# Reading an Antibody Interface on a Polymer-Forming Cytoskeletal Protein

The target is a polymer-forming cytoskeletal protein from Planctomycetota, and the sequence used may be only one domain of it. The binder is an antibody Fv, made of a heavy-chain variable domain (VH) and a light-chain one (VL). Every structure and every effect described here was computed by a structure prediction model; nobody measured binding.

Target: MAENSGGNTVIGSDASFKGEITFEGAMRVDGKFEGKIHSKGKLSLGRTAEIQAEVNAAHVTIEGGFRGQVSAQDRVEIAATARVQGDIRSTKLVVAEGATLVGNVNVSPDALKGSAPVNPQQPRPPEPPRR

Starting design: VH: QVQLVQSGSELKKPGASVKVSCKASGYNFKFFNINWVRQAPGQGLEWMGWIGPSWGEATYAQGFTGRFVFSLDTSVSTAYLQISSLKAEDTAVYYCARDSESKDDPFDLYLGLGVWGQGTTVTVSS VL: DIQMTQSPSTLSASVGDRVTITCRASQSIGDALAWYQQKPGKAPKLLIYKASTLESGVPSRFSGSGSGTEFTLTISSLQPDDFATYYCQQVRYLPWTFGQGTKLEIK

The two are predicted to dock like this:
Amino acid sequence: MAENSGGNTVIGSDASFKGEITFEGAMRVDGKFEGKIHSKGKLSLGRTAEIQAEVNAAHVTIEGGFRGQVSAQDRVEIAATARVQGDIRSTKLVVAEGATLVGNVNVSPDALKGSAPVNPQQPRPPEPPRR
Amino acid sequence: QVQLVQSGSELKKPGASVKVSCKASGYNFKFFNINWVRQAPGQGLEWMGWIGPSWGEATYAQGFTGRFVFSLDTSVSTAYLQISSLKAEDTAVYYCARDSESKDDPFDLYLGLGVWGQGTTVTVSS
Amino acid sequence: DIQMTQSPSTLSASVGDRVTITCRASQSIGDALAWYQQKPGKAPKLLIYKASTLESGVPSRFSGSGSGTEFTLTISSLQPDDFATYYCQQVRYLPWTFGQGTKLEIK
């Protein structure tokens, strides 16, 4: 049984935000957001949302426009109205009929573990091709 | 203002390696894939794949899953194509390209490749 | 993989002509079709996306139509600057694929 977080954070459809936000429980964004979002909780990006962000959360639901990257420990849900471009890492991914998803996807029980790129500024030497 | 500028042309012998750079400017590099497109002499365009801007995740078209490696350096907004064990048939112009954007809907999809580098000619001859 | 077949492979025409280039997909791609112009020694230039939407800065004499499997690029009154090679590309399903090209030559 999940514990309630108490209050929820909402960025309304008439709002525009650029920056970094951290929240504990749940947040819904219906407006414009550019930047970084960090949480151990749930993020909901509503139908009117226009998001360009690096997102880390436990659970991410996307109903609107999204460009960037999502790392979700538990789940990413992409609703029928969503238009998503970018990279997704999660243990689960649910894509509703009608959704659009273009990008790189890594979904597995251990997608967020281990061999993430060590430094994107200095990529590792390529390994020899296998036969 | 949005630009992709590639490194200069290369002349190589078979068996060598080459690394082509593609420096991006005028947009937020972290929000768009970089595509690579090959054009052999006198031939058409061939999509090689793309690399996402975050964790080194790349998608390669079939036929490019071996000696071709895409990489990034986000600190300098630069993508790279490395080709190892060069063969004569790797002689081509290599382009980097970014997805287009719609002014009316910045999250519209399936728009094709609106921004192109100038191309890098790689010549492999003995 | 979705095969994209252009016709004709080569087209000869005069300035002022109306020209049409056809692109056929081996399966439906909806409207996810782009057209490019390429001149010798230069990168391709996007002309049209989503089958019929003109890219910013592209002259209005260019137009595109079609959906599903059949698409056309039309130049209503050919100008000297329009002699080039034209490519279609489907961008609906990976891998993205180009047509083989249509070379438009002066008659």

Residues are numbered sequentially along each chain, not by an antibody scheme.

In the predicted starting complex, VH made all the listed contacts, mostly with the target's strands. In CDR-H1, Lys30 formed a salt bridge with the target's Glu54, while Phe31 and Phe32 packed on its Arg67. In CDR-H2, Trp50 lay against the target's Val102 and Gly103, and Trp55 against Gln69, Ser71, Asp87 and Arg89. In CDR-H3, Asp105 paired with the target's Arg83, Phe107 packed among residues 50 to 52 and 65 to 67, and Leu109 and Tyr110 both met Thr100 and Val102.

Each round below tried one or more mutations on the working design, meaning the best design so far.

## Round 1: tyrosine in place of Glu57 (VH)

Glu57 sits in CDR-H2, where it packed on the target's Asn104 and did little else. The mutation put a larger, uncharged aromatic side chain there.

It was predicted to boost binding, and the working design took it on. Tyr57 packed on the target's Asp87, Arg89, Asn104, Asn106 and Val118, and hydrogen-bonded to Asn106. A likely reason is the loss of a negative charge from a spot within reach of the target's Asp87, with the broader contact perhaps helping too.

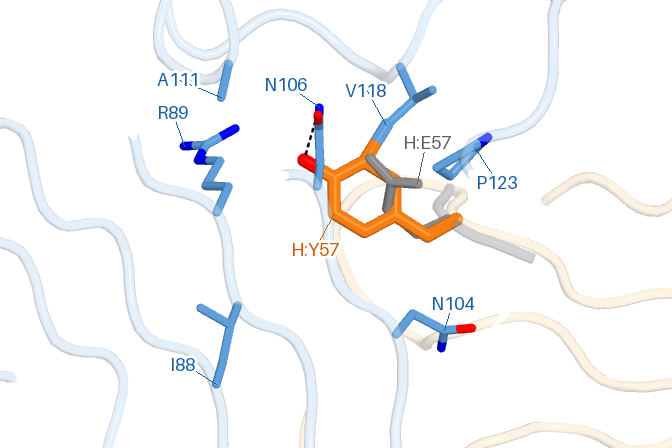
Close-up of tyrosine (orange) in place of VH Glu57 (gray), with the target's Ile88, Arg89, Asn104, Asn106, Ala111, Val118 and Pro123 in blue. Only one of the repeated predictions is pictured each time, with dashes for its possible hydrogen bonds; the text follows the consensus of the predictions, so the two can differ.

## Round 2: lysine in place of Asn28 and glycine in place of Ser54 (VH)

Asn28, in CDR-H1, had no steady contact with the target. Ser54, in CDR-H2, packed on the target's Gln69 and hydrogen-bonded to it.

Together the two mutations were predicted to improve binding, and both were kept. Lys28 packed on the target's Glu34 and formed a salt bridge with it, a natural match of opposite charges. Gly54 gave up the contacts with Gln69, but its backbone hydrogen-bonded to Asp87. Tyr57 no longer packed on Asp87. Since the mutations came as a pair, the gain can't be assigned to either one.

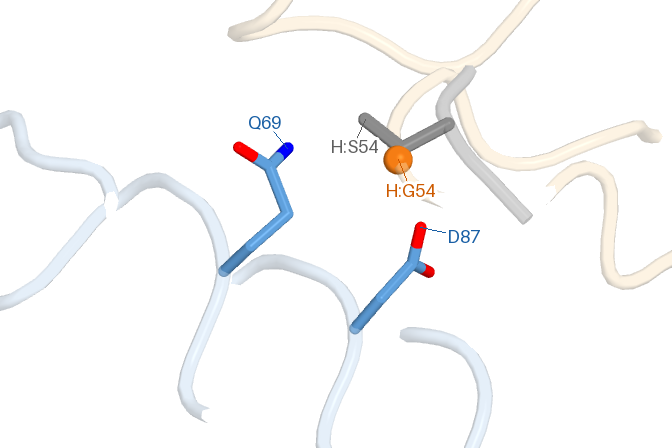
Close-up of glycine in place of VH Ser54, with the target's Gln69 and Asp87.

## Round 3: glutamate in place of Tyr57 and aspartate in place of Tyr110 (VH)

In the working design, Tyr57 packed on the target's Asn104 and Asn106 and hydrogen-bonded to Asn106. Tyr110, in CDR-H3, packed on Thr100 and Val102. Both mutations swapped an aromatic ring for an acid.

The pair was predicted to weaken binding severely, so the working design stayed as it was. Glu57 packed only on Asn104 and came close to the target's Glu127, which carries the same charge. Asp110 had no steady contact with the target. Charge is a plausible culprit at both positions, since an acid is also a poor match for Val102, but the two losses can't be separated.

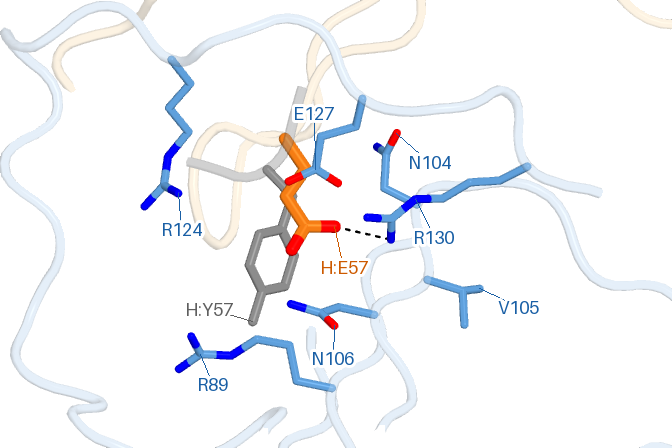
Close-up of glutamate in place of VH Tyr57, with the target's Arg89, Asn104, Val105, Asn106, Arg124, Glu127 and Arg130.

## Round 4: serine in place of Trp55 (VH)

Trp55, in CDR-H2, packed on five target residues: Gln69, Ser71, Asp87, Ile88 and Arg89. Serine is far smaller and has no ring.

Predicted binding fell steeply, and the mutation was dropped. Ser55 reached only Asp87, packing on it and hydrogen-bonding to it through both backbone and side chain. Lys28 also stopped packing on the target's Glu34. The new hydrogen bonds probably could not make up for the broad surface that tryptophan had covered.

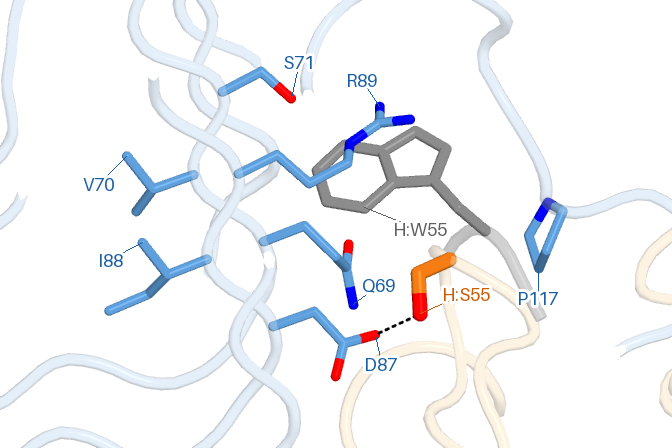
Close-up of serine in place of VH Trp55, with the target's Gln69, Val70, Ser71, Asp87, Ile88, Arg89 and Pro117.

## Round 5: glycine in place of Tyr57 and alanine in place of Phe107 (VH)

Tyr57 still packed on the target's Asn104 and Asn106, with its hydrogen bond to Asn106. Phe107, in CDR-H3, packed on Glu50, Ile51, Gln52, Gly65 and Phe66. Both mutations cut the side chain down to almost nothing.

The double mutant was predicted to bind far more weakly, and neither mutation was carried forward. The model did not settle on a reliable arrangement for it, so no new contacts can be described. Losing two large side chains at once is a reasonable explanation, though the round doesn't show which loss mattered more.

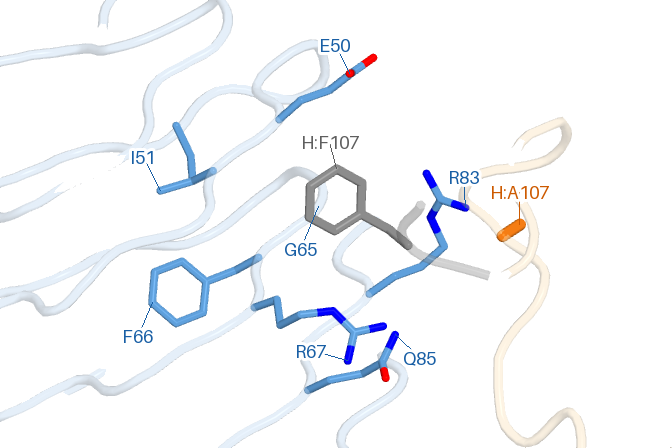
Close-up of alanine in place of VH Phe107, laid onto the earlier design's pose, with the target's Glu50, Ile51, Gly65, Phe66, Arg67, Arg83 and Gln85.

## Round 6: arginine in place of Trp50 and glutamate in place of Asp105 (VH)

Trp50, in CDR-H2, packed on the target's Val102 and Gly103 and hydrogen-bonded to Asn104. Asp105, in CDR-H3, formed a salt bridge with Arg83.

The model predicted a large drop in binding, and the working design was unchanged. Glu105 kept the salt bridge with Arg83. Arg50 packed on Gly103 and hydrogen-bonded to its backbone, but lost Val102 and Asn104, and Phe31 lost its backbone hydrogen bond to Arg67. A charged side chain probably suits the apolar Val102 less well than tryptophan does, although the change at 105 may have contributed.

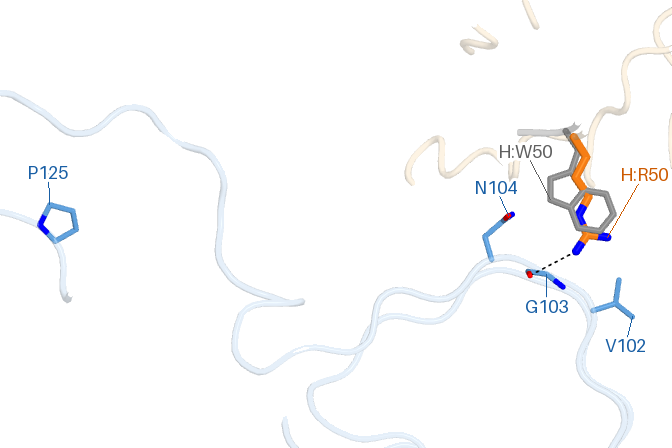
Close-up of arginine in place of VH Trp50, with the target's Val102, Gly103, Asn104 and Pro125.

## Round 7: phenylalanine in place of Pro53 (VH)

Pro53 sits in CDR-H2 beside Gly54. It made only slight contact with the target's Gln69 and Asp87.

This single mutation was predicted to diminish binding greatly, and it was not kept. Phe53 had just a marginal contact with Asp87, and the neighboring Gly54 lost its backbone hydrogen bond to that same residue. The larger side chain may have disturbed the loop, but these small changes in contact don't fully explain so large an effect.

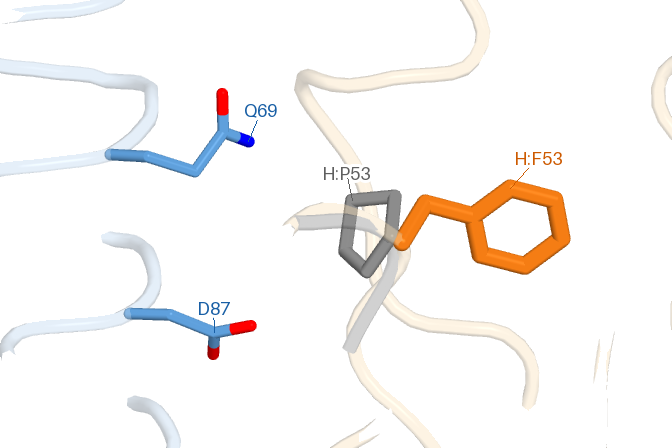
Close-up of phenylalanine in place of VH Pro53, with the target's Gln69 and Asp87.

## Round 8: valine in place of Pro53 and alanine in place of Asp108 (VH), asparagine in place of Leu94 (VL)

Pro53 was as before, with slight contact to the target's Gln69 and Asp87. Asp108, in CDR-H3, only grazed Arg83. Leu94, in CDR-L3, packed on Arg124.

The trio was predicted to reduce binding, and the working design stayed put. Val53 and Ala108 kept the same faint contacts as their predecessors, while Asn94 had no steady one. Tyr57 regained packing on Asp87, but Gly54 again lost its backbone hydrogen bond there. With three mutations at once, the contacts don't single out a cause.

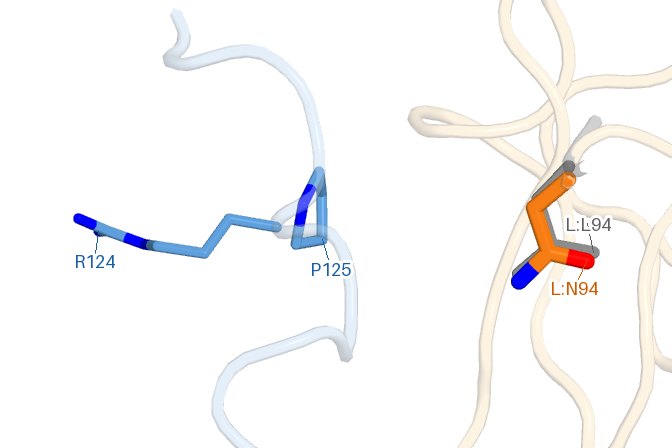
Close-up of asparagine in place of VL Leu94, with the target's Arg124 and Pro125.

## Round 9: leucine in place of Asn33 (VH)

Asn33, in CDR-H1, came only marginally into contact with the target's Asn104. Leucine is similar in size but apolar.

Predicted binding improved, and Leu33 joined the working design. It packed on the target's Val102 and Gly103. Around it, Phe31 gained packing on Glu34 and Tyr57 on Asp87, while Lys28 lost its packing on Glu34 and Phe31 its backbone hydrogen bond to Arg67. The simplest reading is that an apolar side chain suits Val102 better than a polar one.

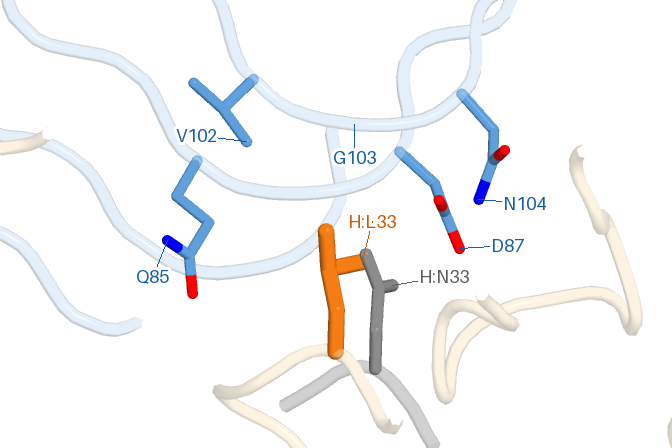
Close-up of leucine in place of VH Asn33, with the target's Gln85, Asp87, Val102, Gly103 and Asn104.

## Round 10: serine in place of Leu33, glutamine in place of Asp105 and serine in place of Phe107 (VH)

Leu33 packed on the target's Val102 and Gly103, Asp105 held its salt bridge with Arg83, and Phe107 packed on Glu50, Ile51, Gln52, Gly65, Phe66 and Arg67.

The combination was predicted to cost a great deal of binding, and all three mutations were set aside. Ser33 and Gln105 had no steady contact with the target. Ser107 hydrogen-bonded to Glu50 and packed only on Gly65. Phe31 recovered its backbone hydrogen bond to Arg67, but Trp55 and Tyr57 each lost some packing. Lost apolar contact and a lost charge pair both fit the result, in unknown shares.

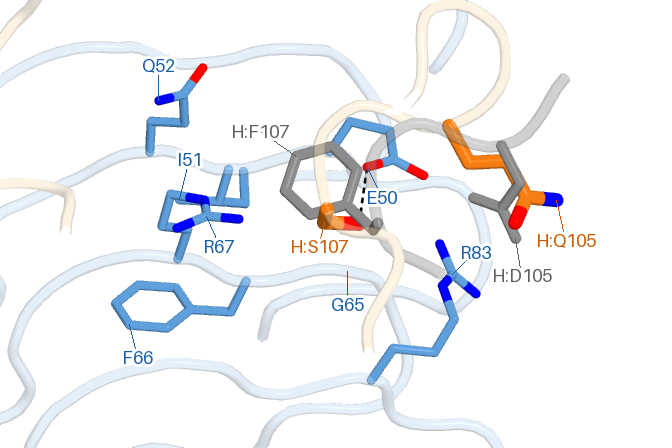
Close-up of serine in place of VH Phe107 and glutamine in place of VH Asp105, with the target's Glu50, Ile51, Gln52, Gly65, Phe66, Arg67 and Arg83.

## Round 11: serine in place of Trp55 and glutamine in place of Tyr57 (VH)

Trp55 packed on the target's Gln69, Val70, Ser71, Asp87 and Arg89. Tyr57 packed on Asp87, Arg89, Asn104, Asn106 and Pro117, and hydrogen-bonded to Asn106 and, through its backbone, to Asn104.

The pair was predicted to impair binding badly, and the working design did not change. The predicted pose shifted. Ser55 was left with packing and a hydrogen bond to Asp87, and Gln57 with packing and a backbone hydrogen bond to Asn104. The loss of tryptophan's broad contact fits the outcome, as it did in round 4, but this pair alone can't say what glutamine contributed.

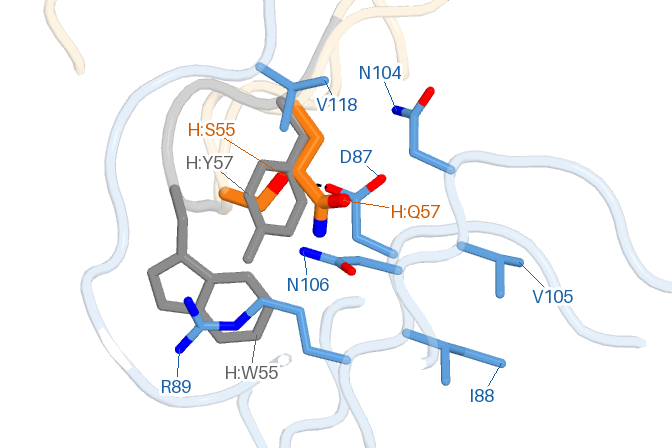
Close-up of glutamine in place of VH Tyr57 and serine in place of VH Trp55, with the target's Asp87, Ile88, Arg89, Asn104, Val105, Asn106 and Val118.

## Round 12: histidine in place of Tyr57 (VH)

Tyr57 had the same wide set of contacts as in round 11. Histidine keeps an aromatic ring, but a smaller and more polar one.

Binding was predicted to decline, and Tyr57 stayed. His57 kept the backbone hydrogen bond to the target's Asn104 and packed on Asn104 and Asn106, but lost the other contacts. The pose shifted again, and Leu33 no longer packed on Val102. That knock-on loss may matter as much as the change at 57 itself.

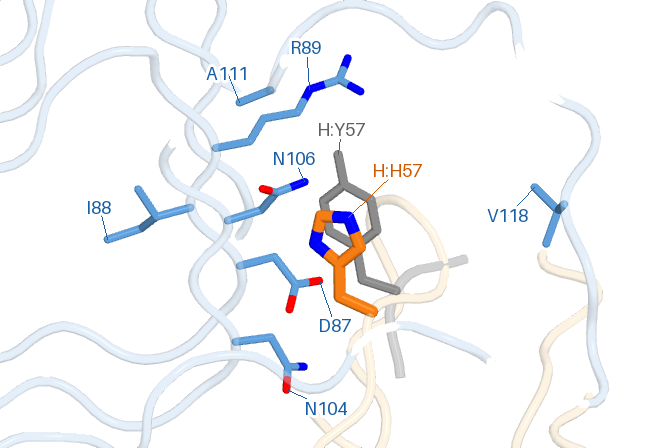
Close-up of histidine in place of VH Tyr57, with the target's Asp87, Ile88, Arg89, Asn104, Asn106, Ala111 and Val118.

## Round 13: aspartate in place of Phe31 (VH) and histidine in place of Pro95 (VL)

Phe31, in CDR-H1, packed on the target's Glu34, Gln52, Ala53, Arg67 and Gly68. Pro95, in CDR-L3, had no steady contact with the target.

The two together were predicted to undermine binding heavily, and neither was adopted. The model gave no dependable placement for this variant, so its contacts are unknown. Aspartate would lack the ring's packing surface and would bring a negative charge toward Glu34, which makes it a plausible source of the trouble, though histidine 95 was not tested alone.

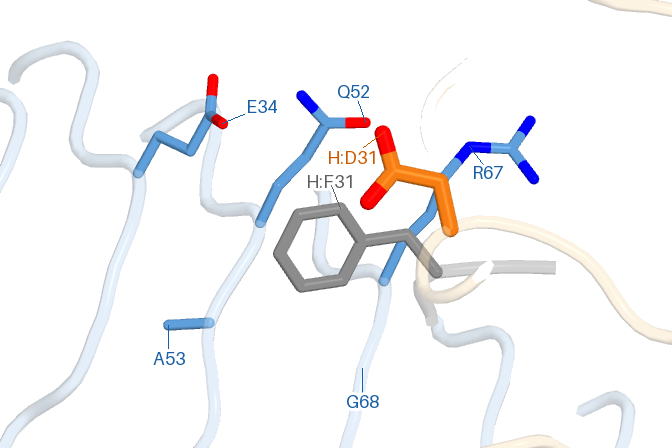
Close-up of aspartate in place of VH Phe31, laid onto the earlier design's pose, with the target's Glu34, Gln52, Ala53, Arg67 and Gly68.

## Round 14: glutamine in place of Tyr57 and leucine in place of Tyr110 (VH), serine in place of Leu94 (VL)

Tyr57 retained its wide contacts, including the hydrogen bond to the target's Asn106. Tyr110 packed on Thr100 and Val102. Leu94 no longer had a steady contact in the working design.

The set was predicted to strengthen binding, and all three mutations were accepted. Gln57 packed on Asn104 and hydrogen-bonded to its backbone, while its own backbone also bonded to Asn104. Leu110 packed on Thr100, Ser94 came only faintly near Pro126, and VL Trp96 gained packing on Val102. Glutamine's polar side chain suits Asn104, but the contacts don't show which mutation produced the gain.

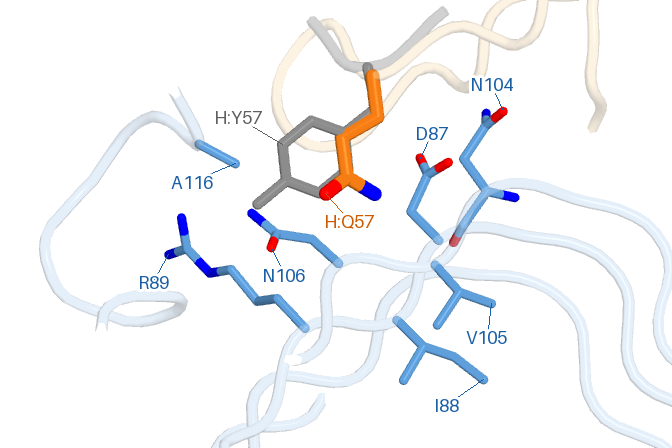
Close-up of glutamine in place of VH Tyr57, with the target's Asp87, Ile88, Arg89, Asn104, Val105, Asn106 and Ala116.

## The final design

The round 14 design was the best overall, and its predicted binding was far stronger than that of the starting design. It carried Lys28, Leu33, Gly54, Gln57 and Leu110 in VH, and Ser94 in VL.

Final design: VH: QVQLVQSGSELKKPGASVKVSCKASGYKFKFFLINWVRQAPGQGLEWMGWIGPGWGQATYAQGFTGRFVFSLDTSVSTAYLQISSLKAEDTAVYYCARDSESKDDPFDLLLGLGVWGQGTTVTVSS VL: DIQMTQSPSTLSASVGDRVTITCRASQSIGDALAWYQQKPGKAPKLLIYKASTLESGVPSRFSGSGSGTEFTLTISSLQPDDFATYYCQQVRYSPWTFGQGTKLEIK

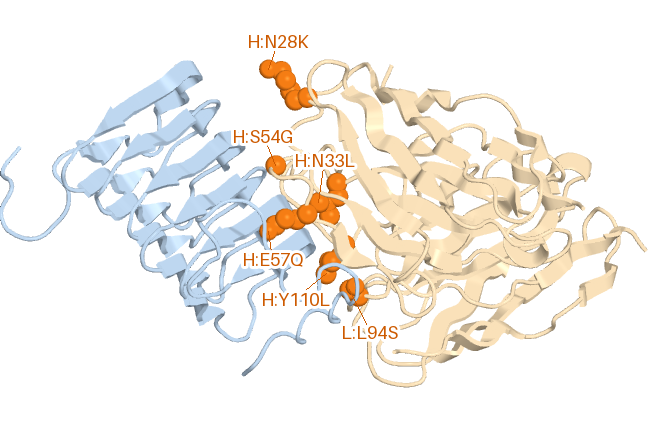
The whole final complex, with the target in pale blue, the binder in pale orange, and the side chains that differ from the start as orange spheres.

## What this target wants from a binder

The predictions favor broad side chains in VH at a few anchor positions. Trp55 has the clearest case: serine alone was costly there. Phe107, Phe31 and Trp50 look similar, with large contacts and large predicted losses when replaced, but always alongside another mutation.

Near the target's Val102, position 33 favors an apolar side chain, as leucine showed by itself. Position 110 accepted leucine in a successful set, while aspartate appeared in a poor one.

Charges are best matched to the target's own. Lys28 and Lys30 pair with Glu34 and Glu54, and an acid at 105 pairs with Arg83, though the value of each pair was never isolated.

Position 57 is subtler. Tyrosine was predicted to be better than glutamate and histidine in direct comparisons, yet glutamine belongs to the best design, so size alone doesn't decide it. An uncharged side chain that can hydrogen-bond near Asn104 and Asn106 seems a sensible choice.

The predictions advise against putting phenylalanine at Pro53, trimming the large anchors, or adding acids near the target's Glu34 or Glu127.